# Recognizing a strand of a Bacteroidota dTTP/UTP pyrophosphatase

A phenylalanine projects from a strand of the target, a dTTP/UTP pyrophosphatase from Bacteroidota, between a helix bearing glutamates and another bearing an arginine and a histidine. A 63-residue minibinder lies along this strand. All structures and outcomes here are computed, and none has been tested by experiment.

Target sequence: MYLKNLEKYNIILASKSPRRQQLLKGLDIPFSVQVTEADESYPENLLPEEIPVFLAQQKAKELKKNIKPKDLIITADTIVWLHKEVLGKPVDHDDAFRILTKLSGNKHEVITGVCITTKQTQISFFAKTDVYFKTLDDFEINYYIEKYKPYDKAGAYGVQEWIGYIGVERVDGSFYNVMGLPIMRLYEHLKEF

Starting binder: MTSKEVIELAKKLAEANDEILEIIYNEDAGSLILSIGDEAILVLPNDEILFVRPEDNRLFARR

In silico complex, binder last:
């Protein structure tokens, strides 16, 4: 393991997201997955960069109740921000179609908040990536929703899927942040533990 | 003092007072907010340090 400083920790990723698990596995560090239920509400007055940090901290707060001396807990939350609106996880096909129609032909921001929690220290940060969609036609949108069922994804899409191949013209920032975890910045912070 | 030196001093202070150190980075601005208990500072990219109110999960000092 390259990050020798982490050998003293039991690293815990608090995420059900297969994408976040895959990305963290790519750092060649051993970790376990432990998921908790956390309140997904947030104060109305938060700036868009503050929202995912707040939500990542709320997830950490639940796990911190039983934190052990060697635990290092990683939590994260990702929002899609367009025209002063958070585009969340779609509740059904019509909602996914609505969200993707809004993203079509527009630039949006993907903002991920990350929180690293030990018994003595908590650090938090965010990463922001601009994503540019081409204009998608209705048949492309319906095909993607029916085939890929993007109900577990903020913004109703996964950039690594078919819609990213045919519809994303430009990514300004980390591609991995758009997948749900700003892995390079996380690596840099993990070096300091 | 550099931000690394501030963080190391803050770790020692938090340990001495049996308190938790919190750091919230705004890497786009090159700044961070560092909190121990009821006290917080904002560290700017030019190494200027400002005493600020701690705010739950806030990335920026409030006026």
């Amino acid at each position: 393991m390259y990050l020798k400083n982490l050998e003293k920790y039991n690293i815990i990723l608090a995420s059900k997201s297969p994408r976040r698990q895959q990305l963290l596995k790519g750092l060649d560090i051993p970790f376990s997955v432990q998921v908790t239920e956390a309140d997904e509400s947030y104060p109305e007055n938060l700036l868009p960069e503050e929202i995912p940090v707040f939500l990542a901290q709320q997830k950490a707060k639940e796990l911190k109740k039983n934190i052990k001396p060697k635990d290092l807990i990683i939590t994260a939350d990702t929002i899609v921000w367009l025209h002063k609106e958070v585009l969340g996880k779609p509740v059904d096909h019509d909602d996914a179609f609505r969200i993707l129609t809004k993203l079509s032909g527009n630039k949006h921001e993907v903002i991920t908040g990350v929180c690293i929690t030990t018994k003595q220290t908590q650090i938090s940060f965010f990463a922001k990536t601009d994503v540019y969609f081409k204009t998608l036609d209705d048949f492309e949108i319906n095909y993607y929703i029916e085939k890929y069922k993007p109900y577990d994804k903020a913004g109703a899409y996964g950039v690594q899927e078919w819609i990213g191949y045919i519809g994303v013209e430009r990514v300004d920032g980390s591609f991995y942040n758009v997948m749900g975890l700003p892995i390079m910045r996380l690596y840099e912070h993990l070096k300091e533990f | 003092m550099t931000s690394k030196e501030v963080i190391e001093l803050a770790k020692k202070l938090a340990e001495a007072n049996d308190e938790i150190l919190e750091i919230i980075y705004n890497e786009d601005a090159g700044s961070l907010i560092l909190s121990i208990g009821d006290e917080a500072i904002l560290v700017l990219p030019n190494d200027e340090i400002l005493f600020v109110r701690p705010e739950d999960n806030r990335l920026f000092a409030r006026r």

Binder L21, I23 and Y25, in the first strand, form backbone hydrogen bonds with target Q120, Q122 and S124. Binder N26 and D28 touch the phenylalanine, target F126, while binder E27 and D28 form salt bridges with target R185. A later binder loop, residues 57 to 62, meets target L47, E49, E50 and F54. The starting design is the first lead.

## Candidate 1

Binding-wise, the Y25->N/N26->M/E27->D variant is predicted to be severely impaired. Binder N25 keeps its backbone bond and hydrogen-bonds to target R185, but leaves target I123. M26 adds contact with target E49. D27, one methylene shorter than glutamate, loses the salt bridge to target R185 and the hydrogen bond to target H189, suggesting that an acid here needs reach.

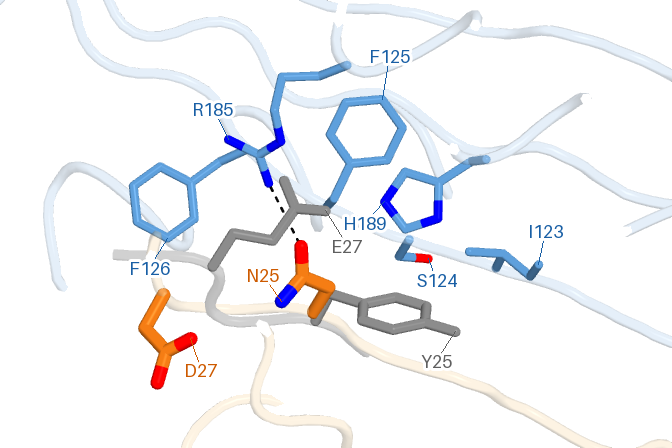
Y25->N and E27->D near target I123, R185 and H189, with old side chains gray, new ones orange and target residues blue. Each close-up shows one of several predicted models, with close polar atoms joined by dashes; the text counts only contacts that most of the models share.

## Candidate 2

Introducing E19->L/E27->M/L59->K into the binder lowers its predicted affinity. Position 19 only grazes target Q120 either way. Binder M27 lies against target F125, R185 and H189 without glutamate's polar bonds. K59 gives up leucine's packing on target E49, E50 and F126, and neighboring binder R58 loses its salt bridge. Either region could be responsible.

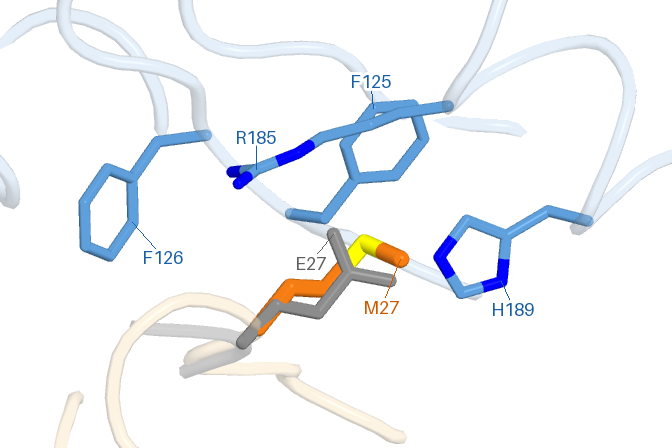
E27->M beside target F125, R185 and H189.

## Candidate 3

Y25->S/E27->M/F60->Y is likely a wash. Binder S25 leaves target I123 but hydrogen-bonds to target H189, and Y60 moves from target L47 to E50, V53 and F126. M27 again forgoes the salt bridge, so that bond appears dispensable, at least alongside these new contacts.

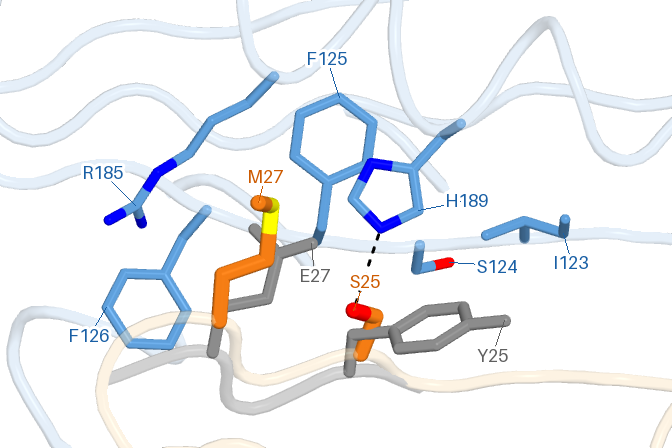
Y25->S and E27->M near target I123, R185 and H189.

## Candidate 4

The L21->A/E22->R/Y25->W variant is modelled as far poorer in binding. It has no reliable placement, so its contacts cannot be read. In the current lead, binder L21 and Y25 both pair with the target strand, while E22 only brushes target Q122. Shrinking one pairing residue and enlarging another may unsettle the strand.

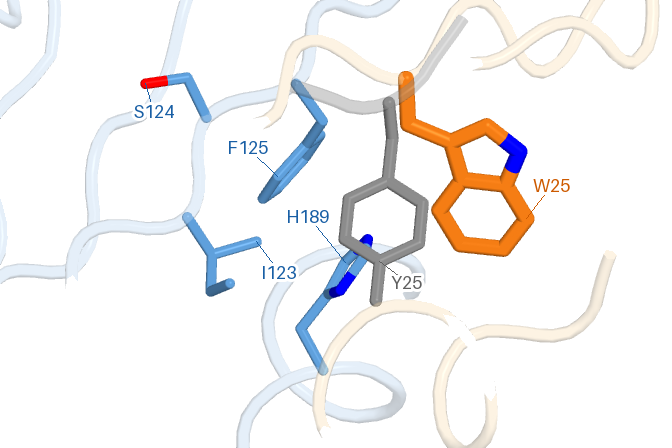
Y25->W beside target I123, S124, F125 and H189.

## Candidate 5

Introducing K11->S/N26->D/R58->F keeps the expected affinity about level. Binder S11 drops a marginal contact with target E192, and D26 rests on target F126 as asparagine did. F58 cannot reproduce arginine's salt bridge to target E50. That pair seems to add little, as is common for charges exposed to water.

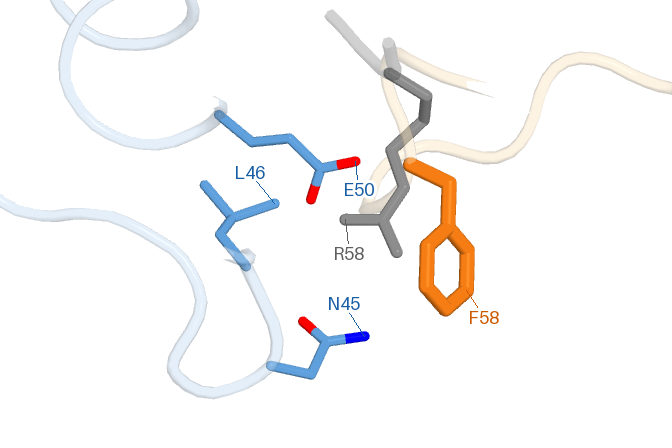
R58->F near target N45, L46 and E50.

## Candidate 6

I20->V/R58->K/L59->F probably makes little difference. Binder V20 retains target T121 and adds Q120. K58 remains positive but finds no stable partner, while F59 trades leucine's contacts for packing on target E50 and F54. This binder loop appears to tolerate several arrangements.

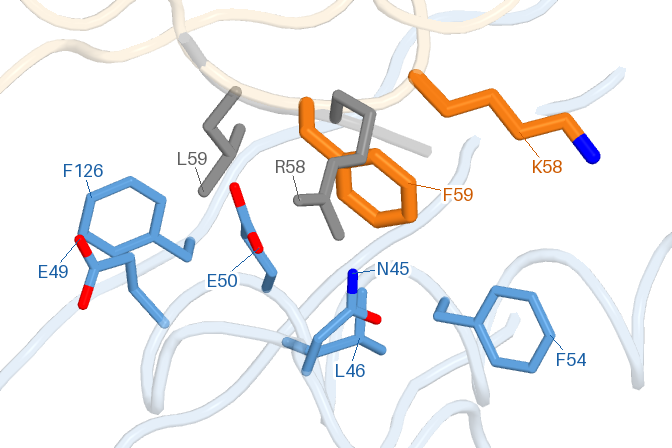
L59->F and R58->K near target E49, E50, F54 and F126.

## Candidate 7

In predicted binding, the Y25->F/D28->E/L59->M variant is essentially unchanged. Binder F25 preserves tyrosine's contacts with target I123 and H189, and M59 settles on target E50 and V53. The longer E28 switches its salt bridge from target R185 to K128 but approaches target E49, so attraction and repulsion may offset each other.

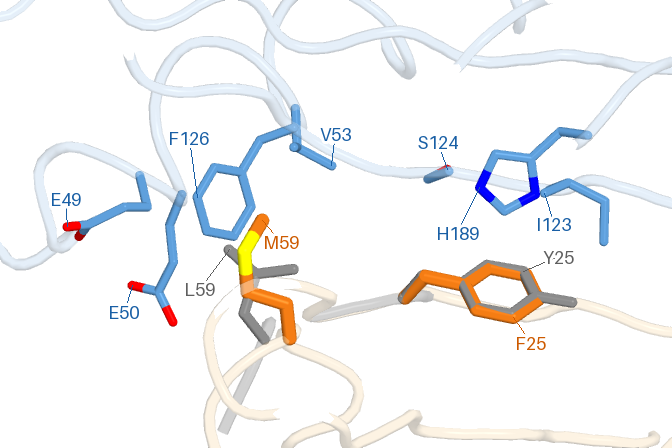
Y25->F and L59->M with target E50, V53, I123 and H189.

## Candidate 8

Introducing I23->Y/Y25->M/N57->S sharply lowers the computed affinity. Binder Y23 keeps isoleucine's contacts, M25 leaves target I123, and S57 lets go of target F54. Binder D28 and L59 also slip off target F126. Since candidate 3 tolerates losing position 25's contact with target I123, that loss alone is an unlikely explanation.

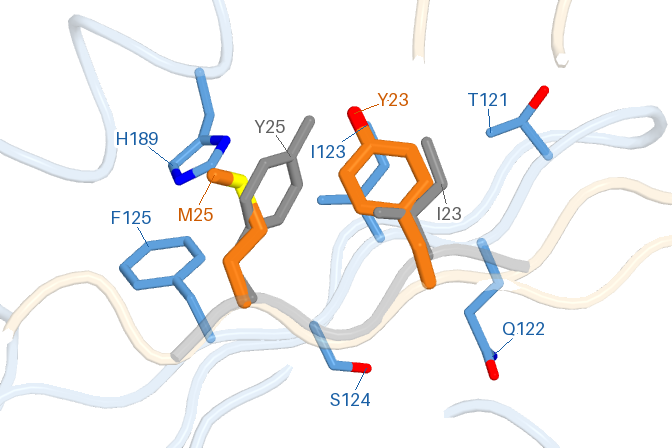
Y25->M and I23->Y along target Q122, I123 and S124, near H189.

## Candidate 9

L21->N/N57->I/L59->H is likely a major setback. The model cannot position this binder with confidence. In the current lead, L21 bonds to the backbone of target Q120 and Q122, and N57 and L59 cover the patch around target E50 and F54. Asparagine favors strands less than leucine does and may weaken the pairing, although the loop replacements could also contribute.

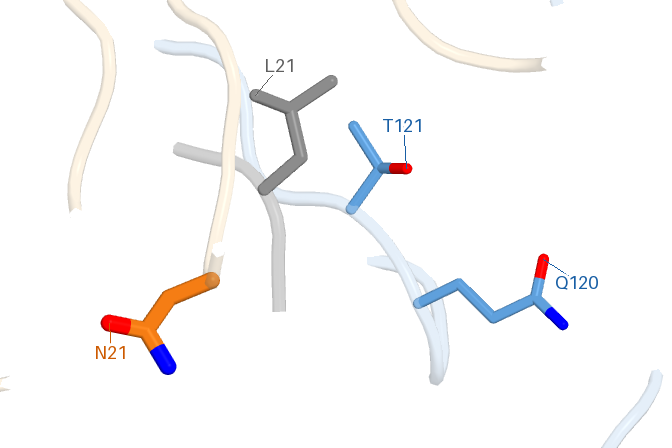
L21->N near target Q120 and T121, with the variant laid onto the earlier design's pose.

## Candidate 10

Binding by the I24->T/E27->R/F60->K variant is predicted to be badly impaired. No dependable complex emerges. The replacements remove hydrophobic side chains that touch target S124 and L47, and put a positive charge where binder E27 pairs with target R185. Repulsion is plausible, but is not tested alone.

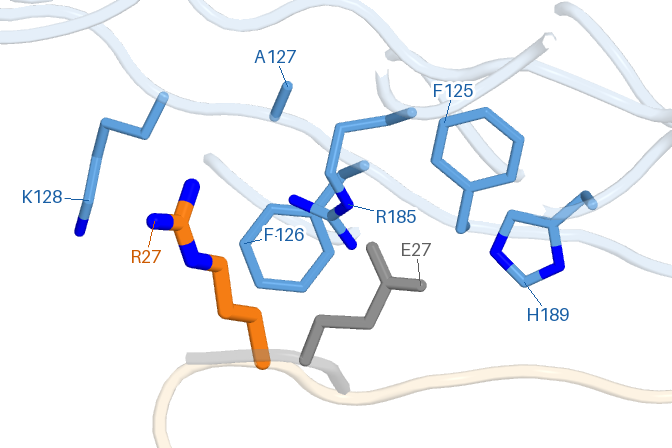
E27->R near target F126, K128, R185 and H189.

## Candidate 11

Introducing I23->T/N26->F/E27->Y greatly reduces the expected affinity. Binder T23 keeps its backbone bonds but no longer packs against target I123, and F26 scarcely reaches target F126. Y27 still hydrogen-bonds to target H189, yet neither it nor binder D28 forms a salt bridge with target R185. The added rings apparently fail to repay these losses.

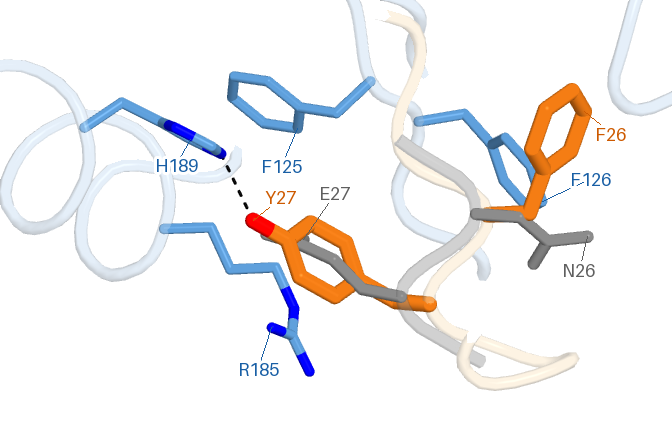
E27->Y and N26->F beside target F125, F126, R185 and H189.

## Candidate 12

K11->R/I20->F/E22->N is likely an improvement. Where binder I20 touches only target T121, F20 spreads across target K64, K119, Q120, T121 and Q122. Lysine and glutamine carry methylene groups on which a ring can rest. Binder R11 and N22 make only glancing contacts, so the ring is the most plausible contributor, though it is not isolated. This candidate becomes the current lead, and all three replacements carry forward.

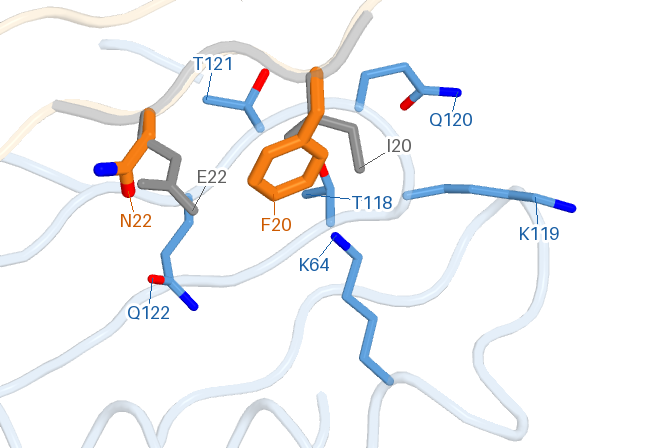
I20->F and E22->N among target K64, K119, Q120, T121 and Q122.

## Candidate 13

Binding-wise, the I23->Y/I24->P/E27->D variant is computed to fall far below the current lead. Its position on the target is unresolved. Proline restricts the backbone and lacks an amide hydrogen, so it may distort the binder strand beside target S124. Y23 and D27 also appear in earlier unfavorable candidates, which leaves the cause uncertain.

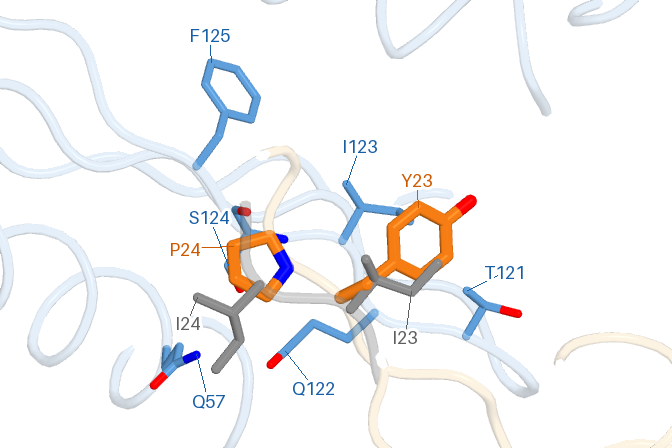
I23->Y and I24->P along target Q122, I123 and S124, with the variant laid onto the earlier design's pose.

## Candidate 14

Introducing D28->E/D56->E/R58->E leaves predicted affinity about the same. Binder E28 stays on target F126 and gains a salt bridge to target K128, again close to target E49. Position 56 has no lasting contact either way. E58 loses arginine's bridge to target E50, but binder R62 forms one, perhaps in compensation. The current lead stays.

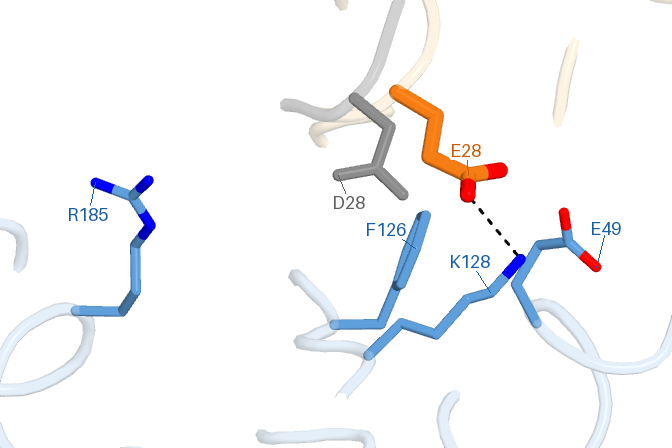
D28->E among target E49, F126, K128 and R185.

## Candidate 15

V6->A/A16->E/D28->E is likely a step forward. Positions 6 and 16, in the binder's first helix, make no sustained target contact before or after. E28 again bridges to target K128, and binder Y25 exchanges contact with target F125 for packing and a hydrogen bond with target E192. Because E28 also occurs in two neutral candidates, it cannot take sole credit, and the helix replacements may act indirectly. All three join the current lead.

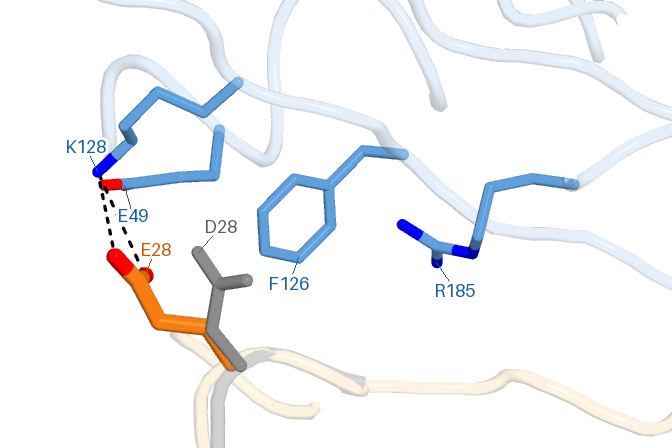
D28->E with target E49, F126, K128 and R185.

## Candidate 16

The I7->V/I24->S/E39->S variant is predicted to bind less well. Binder V7 just brushes target E192, and position 39 stays clear of the target. S24 turns isoleucine's packing on target S124 into faint contact with S124 and Q57. Losing a branched, strand-favoring side chain may explain the decline.

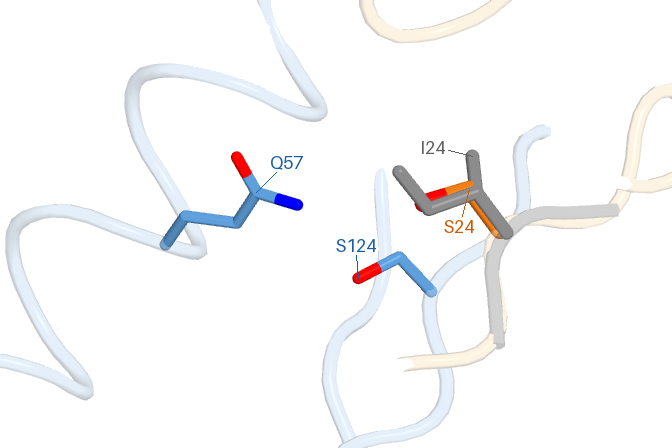
I24->S beside target Q57 and S124.

## The resulting design

Candidate 15 is the best overall, with a confidently modelled interface and predicted binding far better than the start. It carries V6->A/K11->R/A16->E/I20->F/E22->N/D28->E.

Final binder: MTSKEAIELARKLAEENDEFLNIIYNEEAGSLILSIGDEAILVLPNDEILFVRPEDNRLFARR

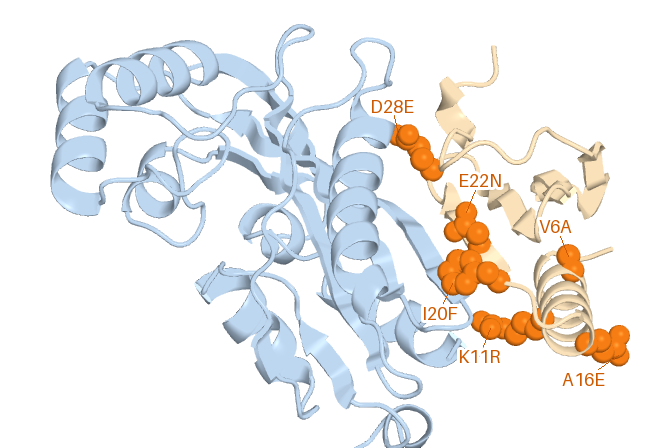
The final complex, with the target pale blue, the binder pale orange and side chains that differ from the start as orange spheres.

## What the target favors

The predictions favor a binder strand paired with target Q120, Q122 and S124 through positions 21, 23 and 25. They support keeping L21, I23 and I24, since every candidate that replaces one fares worse, though always with other changes. At position 20, they favor phenylalanine spread over target K64 and K119 through Q122.

Binder Y25 lies on target I123 and H189 and hydrogen-bonds to target E192, whose backbone also bonds to binder R11. Phenylalanine and serine at 25 appear tolerable, whereas asparagine, methionine and tryptophan occur only in much poorer candidates. Glutamate at 27 suits target R185 and H189; methionine is sometimes tolerated, but aspartate, arginine and tyrosine are best avoided.

Binder N26, E28 and F60 surround target F126, with E28 also reaching target K128. Position 58 seems permissive despite its salt bridge to target E50, and position 59 accepts hydrophobic alternatives. Overall, the predictions favor an intact, largely hydrophobic pairing strand, with an aromatic ring at one end and long acidic side chains at the other.